# Side-chain requirements of an antibody Fv modelled against a DUF5133 domain-containing protein

This site on the DUF5133 domain-containing protein posed a mixed chemical problem. Its helices and adjoining loops present acidic, basic, hydroxyl-bearing and nonpolar side chains close together, so a binder has to cover hydrophobic surface while compensating polar groups for the water they lose.

Target sequence: MIIPAEKELRSVLARFAQARIEHDVCPTGLTSRTLEDTTYTLCVMTGARTAEEALRTADALLEQYADRTSVSREDEALAA

Starting Fv: VH: EVQLVESGGGLVQPGGSLKLSCAASGFTFSDSWMNWVRQAPGKGLEWVARIHSKADGYDTYYADSVKDRFTISRDDSKNTAYLQMNNLKTEDTAVYYCAREDVPGWKGFDYWGQGTLVTVSS VL: QTVVTQEPSLTVSPGGTVTLTCGSSTGAITNNNFVNWVQQKPGQAPRGLIGSMDKRVSGTPARFSGSLLGGKAALTLSGVQPEDEAEYYCLLETYISNVFGGGTKLTVL

The predicted pose of the binder on its target:
């Protein structure tokens, strides 16, 4: 799997979250299509087949970004 | 019936520009991702560019071979996708297809146009 | 730079079964990858066959099926017909790009 850029993943997650809220509040043809669309994008980005799986993968990636930043700081400190 | 019709191809000198259009009908255009794919004479298919739907923020992505020279865009009010091609090179000579990417059905590149020929030659 | 590799050509008898494969230079293909299959007959525009690994496009005959096979995407034709003679492209989709394979020329003899 290609690891997405953190900024892109967060942007896609925000669009998905907004679409899900709007559909939950007002389930119409338009809000359903918007939710389906953002679900597909999140699935392609995370290599998932369902929104549930995509969200689990996204959470893991967000932890990886944080850990990668922490590990880089520790590596710099050790080298000093 | 889903239809995609490309136009704007022609003969152009190296360094020139062309703008291709892909007129769509028979589906809700704003719900689709749109792609340009090209095929050099006697060669295989090469993906060129993708533009996301309105719900996905109209994000765009490009093959490395055309990045910074080509711009994909869309006008949902006209049901049309575009490919602006600048600084054209002889290796850009190809038939250019537009293809719909079916987001709701997860069916990939399900419908294609008939293509428009771009020839880049002195 | 991802390279997608397909068999250059395959031959099958009418009524036979053939499997076309699609591999990636970046590693094994898994269910985490989105693979599409496209058919192109001589002198014609391409048409979609399969999306998202295994979902047939409307109008794709049931003899075409997509699957994951040993770290490669696979397109299986069961009961091949003469009209299936064509070039078949796989397409590996990611969030930033699409990469076509070189195509497999299927000859039906």
């Amino acid at each position: 799997m290609i690891i997405p850029a953190e900024k892109e993943l967060r942007s896609v997650l925000a669009r998905f979250a907004q679409a899900r809220i709007e559909h939950d509040v007002c389930p119409t043809g338009l809000t359903s299509r918007t939710l389906e669309d953002t679900t597909y994008t999140l699935c392609v980005m995370t290599g998932a087949r369902t929104a549930e799986e995509a969200l689990r993968t996204a959470d893991a990636l967000l932890e990886q970004y944080a850990d990668r930043t922490s590990v880089s700081r520790e590596d710099e400190a050790l080298a000093a | 019936e889903v239809q995609l019709v490309e136009s704007g191809g022609g003969l152009v000198q190296p360094g020139g520009s062309l703008k291709l259009s892909c007129a769509a009908s028979g589906f809700t255009f704003s719900d689709s991702w749109m792609n340009w794919v090209r095929q050099a004479p006697g060669k295989g298919l090469e993906w060129v560019a993708r533009i996301h739907s309105k719900a996905d923020g109209y994000d765009t992505y490009y093959a490395d071979s055309v990045k910074d020279r080509f711009t994909i865009s869309r006008d949902d009010s006209k049901n049309t996708a575009y490919l602006q091609m600048n600084n054209l090179k002889t290796e850009d000579t190809a038939v250019y297809y537009c293809a719909r990417e079916d987001v709701p059905g997860w069916k990939g590149f399900d419908y294609w146009g008939q293509g428009t020929l771009v020839t880049v030659s002195s | 730079q991802t390279v997608v590799t397909q068999e250059p050509s395959l031959t099958v008898s009418p009524g036979g079964t053939v499997t076309l494969t699609c591999g990636s230079s970046t590693g094994a293909i898994t269910n985490n990858n989105f693979v599409n299959w496209v058919q192109q007959k001589p002198g014609q525009a391409p048409r979609g066959l399969i999306g998202s690994m295994d979902k047939r496009v409307s109008g794709t005959p049931a003899r075409f099926s997509g699957s994951l096979l040993g770290g490669k995407a696979a397109l299986t034709l069961s009961g091949v017909q003469p009209e299936d003679e064509a070039e078949y492209y796989c397409l590996l989709e990611t969030y930033i790009s699409n990469v076509f394979g070189g195509g497999t020329k299927l000859t039906v003899l």

All structures and outcomes here came from computational prediction, and none from an assay. Each design was made from and compared with the reference, the best design up to that point. Binder residues are marked heavy or light, and unmarked residues belong to the target. Numbering is sequential along each chain and follows no antibody scheme.

## 1. Light T94Y

Light T94, in CDR-L3, lay against I2 near the target's N terminus. With tyrosine in its place, predicted binding was weaker. The ring only grazed M1, I2 and V44, suggesting that it could not reproduce the close fit of the smaller threonine.

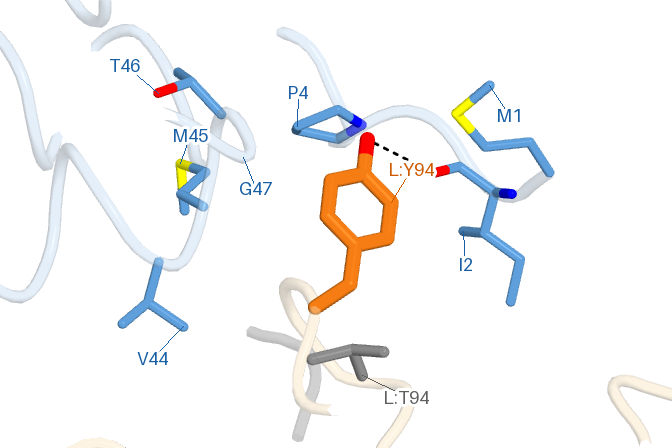
Light T94Y near M1, I2 and V44, with the old side chain gray, the new one orange and target residues blue. In every panel, a dashed line is a polar contact in that particular model; a bond that most other predictions lack is treated as absent in the text.

## 2. Heavy A55H

Histidine replaced heavy A55, a CDR-H2 residue resting on the helical T34 and D37. By the model, this design was less likely to bind. It gave no reliable pose, so contacts could not explain the result.

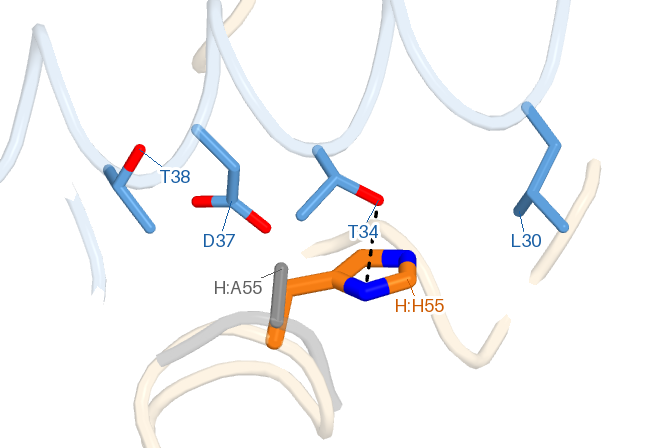
Heavy A55H with target residues L30, T34, D37 and T38.

## 3. Heavy V103K/light M53Y

Heavy V103 in CDR-H3 sat against D37 and Y40, while light M53 in CDR-L2 brushed R49. Changing them to lysine and tyrosine, respectively, was predicted to be harmful. The lysine formed a salt bridge with D37 and hydrogen bonds to T41 and the D37 backbone, and the tyrosine leaned on R49, but light F34 lost contact with Y40. Burying a charge may have cost more than the new bonds repaid, although neither edit was tested alone.

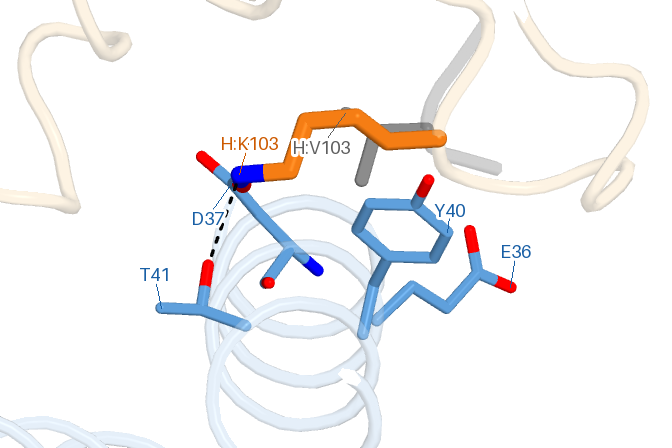
Heavy V103K with target residues E36, D37, Y40 and T41.

## 4. Light F34E

The ring of light F34, in CDR-L1, covered Y40, C43 and V44. Glutamate here made predicted binding much weaker. The complex could not be placed with confidence, but a carboxylate is plausibly a poor partner for this largely nonpolar patch.

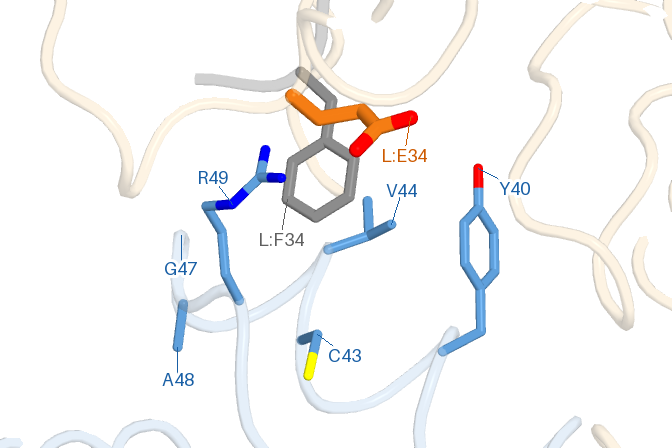
Light F34E with target residues Y40, C43 and V44.

## 5. Heavy D59G

Heavy D59 in CDR-H2, which formed a salt bridge with R15, became glycine. The model found this design far less likely to bind. No dependable pose emerged; loss of the charge pair was a likely cause, perhaps with added backbone flexibility.

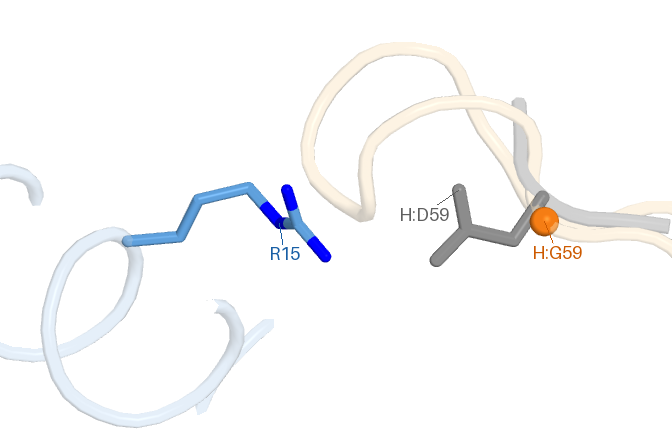
Heavy D59G with target residue R15.

## 6. Heavy A55V

Valine was placed at heavy A55, whose methyl group touched T34 and D37. The edit was predicted to be harmless but brought no clear gain, and the reference kept alanine. Valine touched the same residues, so the position apparently had room for a small branched side chain.

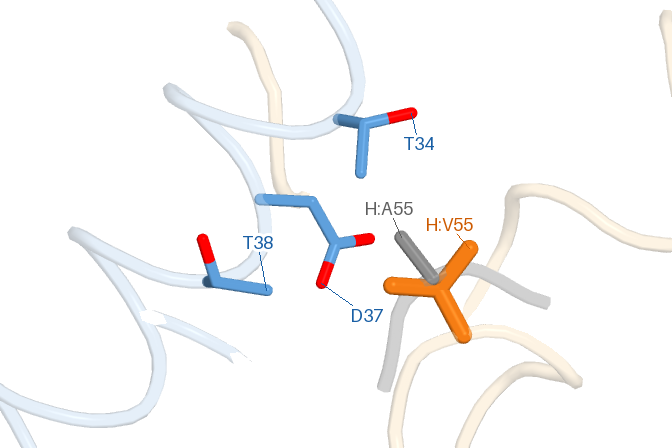
Heavy A55V with target residues T34, D37 and T38.

## 7. Heavy S53T

Heavy S53 in CDR-H2, hydrogen-bonded to D37, was changed to threonine. Predicted binding was stronger, and this design became the reference. Threonine kept the bond and added close contact with D37, probably through its extra methyl group. Elsewhere, heavy W33 reached V44 and heavy D56 no longer crowded the like charge of D37, though light E93 lost its hydrogen bond to Y40.

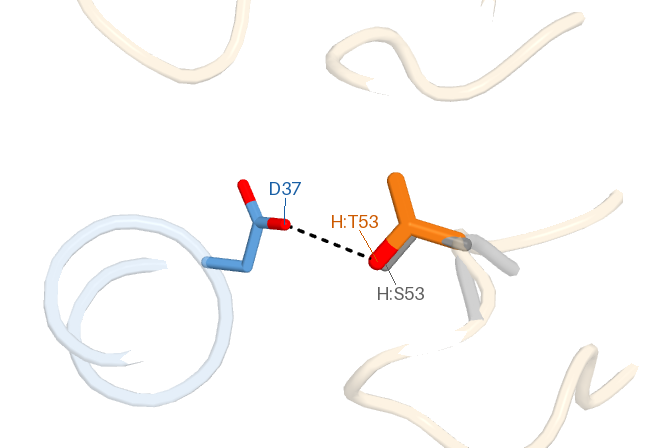
Heavy S53T with target residue D37.

## 8. Heavy D59Y/light E93V

Tyrosine replaced heavy D59, the partner of R15, and valine replaced light E93 in CDR-L3, then only loosely touching Y40 and V44. Together the edits were predicted to be very harmful. The tyrosine merely skimmed S11 and R15, as did the valine V44. New salt bridges, from heavy D56 to R15 and light D54 to R49, evidently did not compensate. The result agreed with a need for aspartate at heavy 59, but the light edit may have contributed.

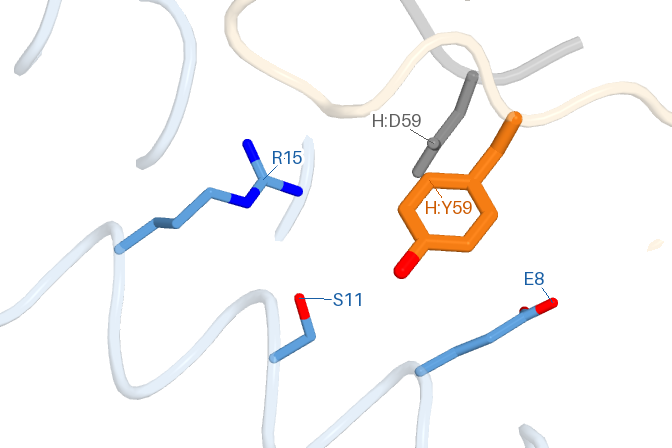
Heavy D59Y with target residues E8, S11 and R15.

## 9. Heavy E101H/P104S

In CDR-H3, heavy E101 was hydrogen-bonded to Y40, and heavy P104 made marginal contact with E36. With histidine and serine at these respective positions, the Fv was more likely to bind by the model, and both edits entered the reference. Serine settled against E36, histidine scarcely reached Y40, and light E93 regained its bond to Y40. A better fit at E36 or less negative charge near an acidic stretch of helix could have helped, but the edits were not separated.

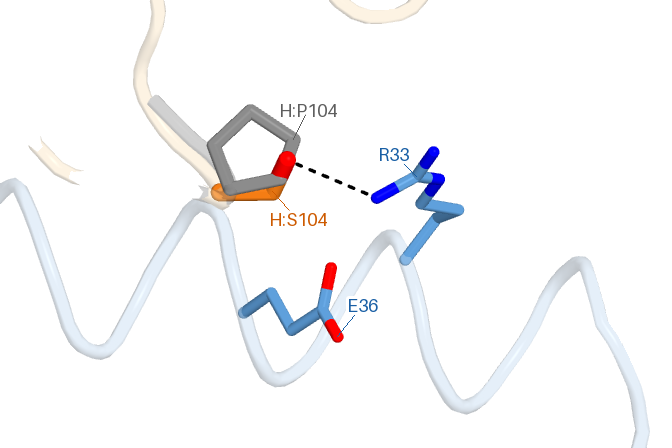
Heavy P104S with target residues R33 and E36.

## 10. Heavy A55R/light N31Y

Arginine was introduced at heavy A55, beside T34 and D37, and tyrosine at light N31 in CDR-L1, whose backbone was hydrogen-bonded to R49. Predicted binding became far weaker. The backbone bond survived, while the arginine paired with D37 but also approached the positive R33, and heavy T53 lost its snug contact with D37. Bulk and repulsion at heavy 55 were plausible causes, without excluding an effect of the tyrosine.

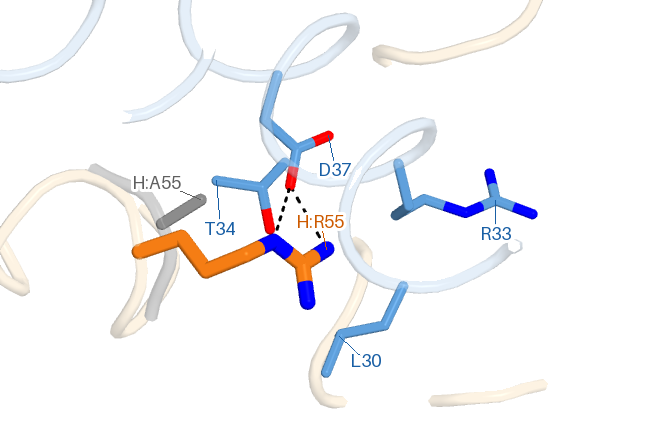
Heavy A55R with target residues R33, T34 and D37.

## 11. Heavy D56P

Heavy D56 in CDR-H2 lay against T41, hydrogen-bonded to it, and also bonded to R15 through its own backbone. Proline left the design much less likely to bind, according to the model. It rested on R15 with neither bond, and heavy T53 and heavy A55 loosened against D37. Having no polar side chain and a constrained backbone, proline probably both removed bonds and distorted the loop.

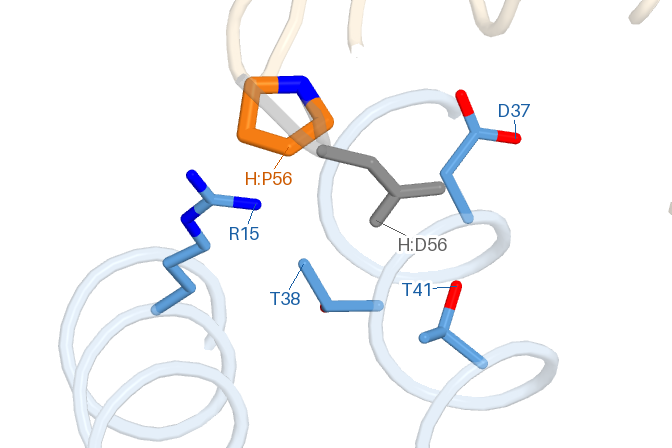
Heavy D56P with target residues R15, D37, T38 and T41.

## 12. Heavy D56Y

The same heavy D56, bonded to R15 and T41, was changed to tyrosine. The predicted harm was large. Tyrosine retained the backbone bond and spread across R15, T38 and T41, but the T41 hydrogen bond disappeared and neighbouring contacts with D37 loosened. Proline shared those losses, which suggested that the site favored a short polar side chain directed at T41.

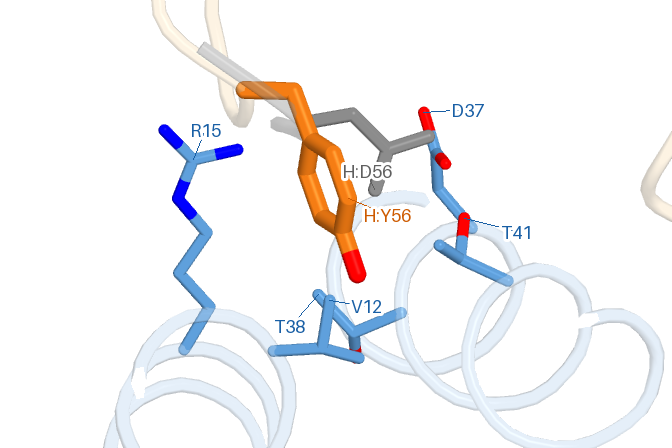
Heavy D56Y with target residues R15, D37, T38 and T41.

## 13. Heavy W106G

The indole of heavy W106, in CDR-H3, lay across Y40, C43 and R49. Replacing the residue with glycine greatly weakened predicted binding. The resulting pose was uncertain, but removal of such a broad contact surface was the likely reason.

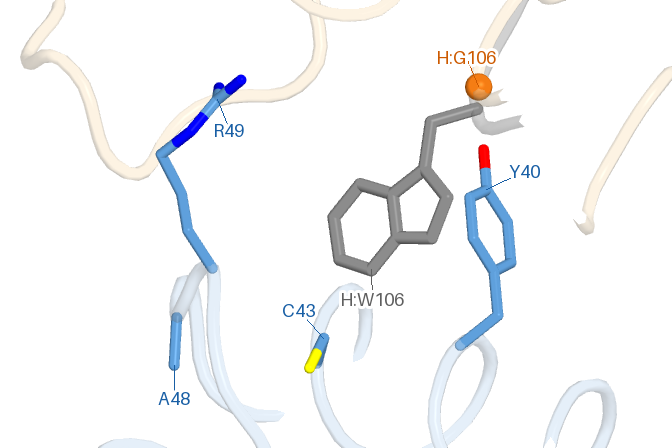
Heavy W106G with target residues Y40, C43, A48 and R49.

## 14. Heavy W106F

Phenylalanine was next substituted for heavy W106, the tryptophan over Y40, C43 and R49. In the model, binding was far less likely. The smaller ring held no consistent contact with the target, although heavy H101 and heavy K107 engaged Y40. Aromatic character alone seemed insufficient without the reach and area of the indole.

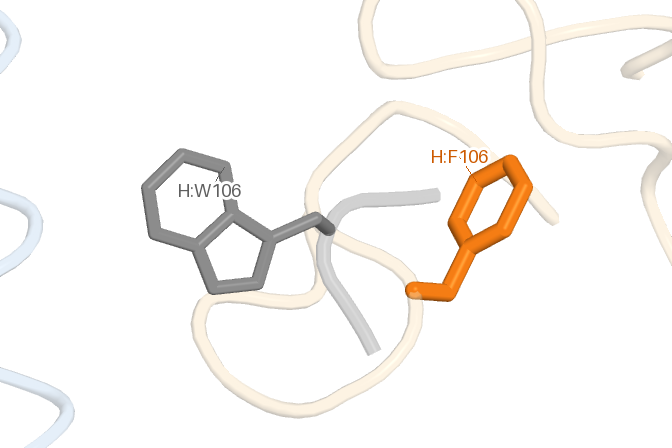
Heavy W106F, with the old binder overlaid on the new pose and no target residue near enough to draw.

## 15. Heavy D59K

Lysine reversed the charge of heavy D59, which had paired with R15. Much weaker binding was predicted. The lysine formed a salt bridge with E8 instead, and heavy D56 paired with R15 while easing away from T41. Taken with the glycine and tyrosine designs, this implied that the original pairing of heavy D59 with R15 was hard to replace.

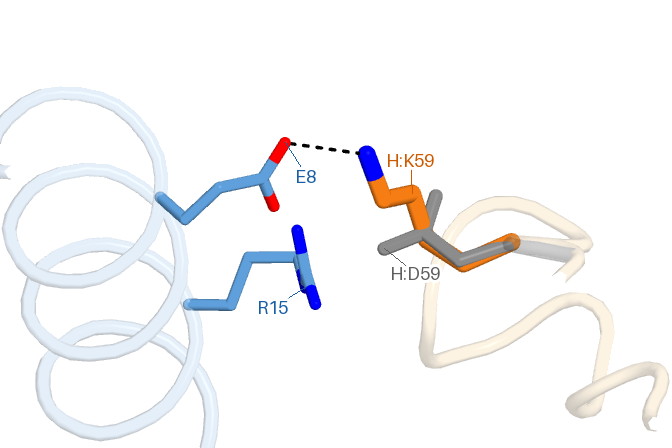
Heavy D59K with target residues E8 and R15.

## 16. Heavy T53R/A55F

Heavy T53, bonded to D37, became arginine, and heavy A55, against T34 and D37, became phenylalanine. The combination was predicted to be highly harmful. Arginine formed salt bridges with E36 and D37 but sat near the like charge of R33, and phenylalanine lay on L30 and R33. Heavy D56 lost its hydrogen bond to T41 and traded its backbone bond to R15 for a salt bridge. The combined bulk probably displaced CDR-H2.

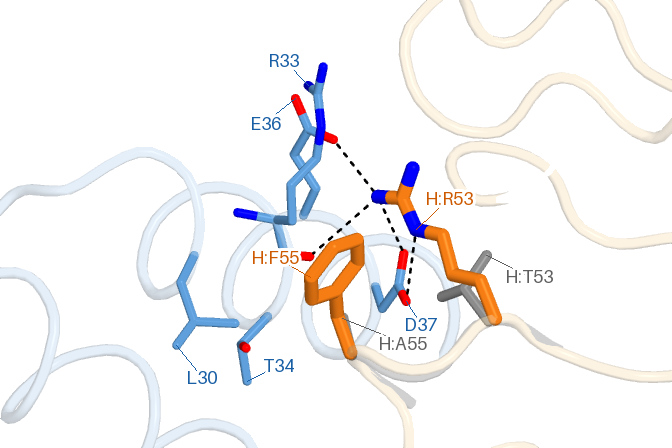
Heavy T53R/A55F with target residues L30, R33, E36 and D37, the old binder overlaid on the new pose.

## 17. Light S52V

Light S52 in CDR-L2, whose backbone was hydrogen-bonded to R49, was changed to valine. The edit was predicted to be helpful and was carried into the reference. Valine lacked that bond and only brushed Y40 and R49, while light E93 closed against V44. Its own contacts did not explain the gain, which may have come from an adjustment of neighbouring residues.

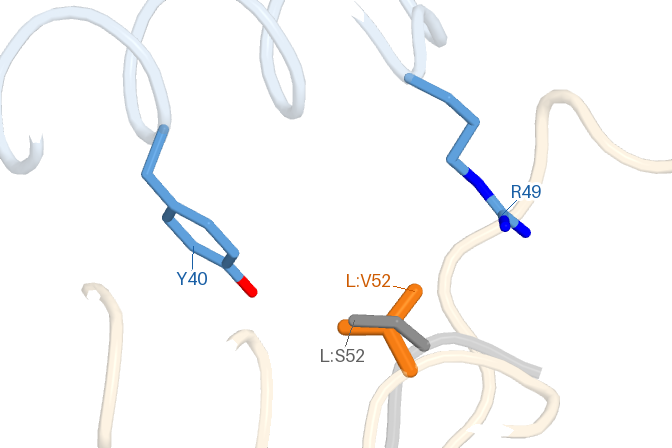
Light S52V with target residues Y40 and R49.

## 18. Heavy W33Y/light N32V

Heavy W33 in CDR-H1 was hydrogen-bonded to D37 and covered Y40 and T41, and light N32 in CDR-L1 touched G47. Tyrosine and valine in their respective places gave far weaker predicted binding. Valine still touched G47. Tyrosine stayed on Y40 but bonded to T41 instead of D37, and heavy W106 lost contact with R49. Loss of the heavy W33 indole was a reasonable explanation, although the pairing left this unresolved.

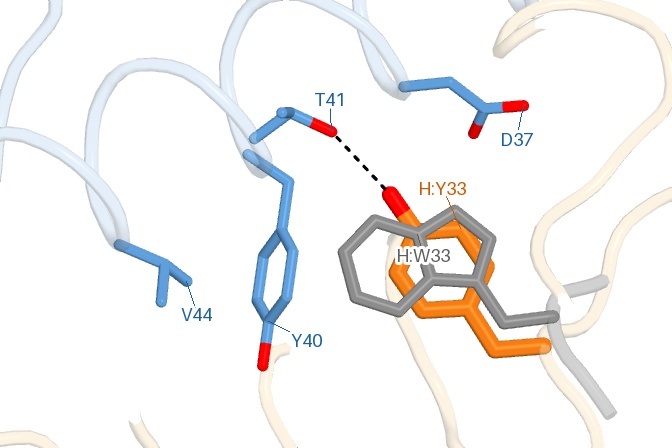
Heavy W33Y with target residues D37, Y40, T41 and V44.

## What the predictions favor at this site

Design 17 was the best overall, carrying heavy S53T/E101H/P104S and light S52V. Its predicted binding was much stronger than that of the starting Fv, and its interface was modelled with confidence.

Final Fv: VH: EVQLVESGGGLVQPGGSLKLSCAASGFTFSDSWMNWVRQAPGKGLEWVARIHTKADGYDTYYADSVKDRFTISRDDSKNTAYLQMNNLKTEDTAVYYCARHDVSGWKGFDYWGQGTLVTVSS VL: QTVVTQEPSLTVSPGGTVTLTCGSSTGAITNNNFVNWVQQKPGQAPRGLIGVMDKRVSGTPARFSGSLLGGKAALTLSGVQPEDEAEYYCLLETYISNVFGGGTKLTVL

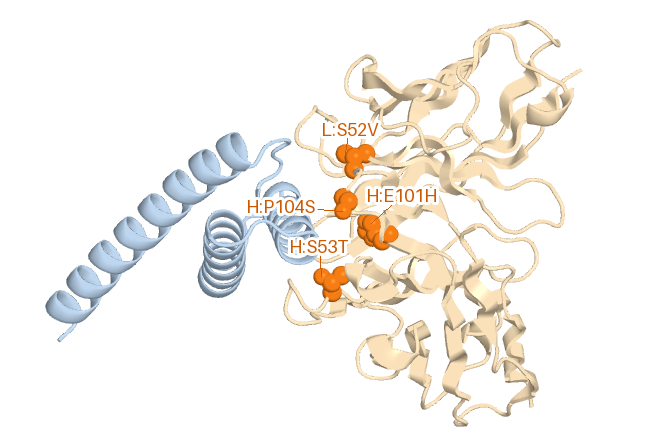
The final complex, with the target pale blue, the binder pale orange and side chains that differ from the start as orange spheres.

The predictions favor aromatic cover of the helical surface from Y40 to V44: tryptophan at heavy 106, phenylalanine at light 34 and, less certainly, tryptophan at heavy 33. Beside it they favor short, well-placed polar groups, namely aspartate at heavy 59 for R15, aspartate at heavy 56 for T41 and threonine at heavy 53 for D37. They also prefer a small residue at heavy 55, either alanine or valine, along with valine at light 52. Histidine at heavy 101 and serine at heavy 104 are supported only as a pair, with the serine hydrogen-bonded to E36 in the final model.

The predictions argue against shrinking heavy W106, placing an acid at light 34, removing or reversing the charge at heavy 59, putting proline at heavy 56, and adding large side chains in CDR-H2 or at light 94. New salt bridges were a poor guide on their own: every design that introduced lysine or arginine formed such a pairing, yet each had weaker predicted binding than its reference.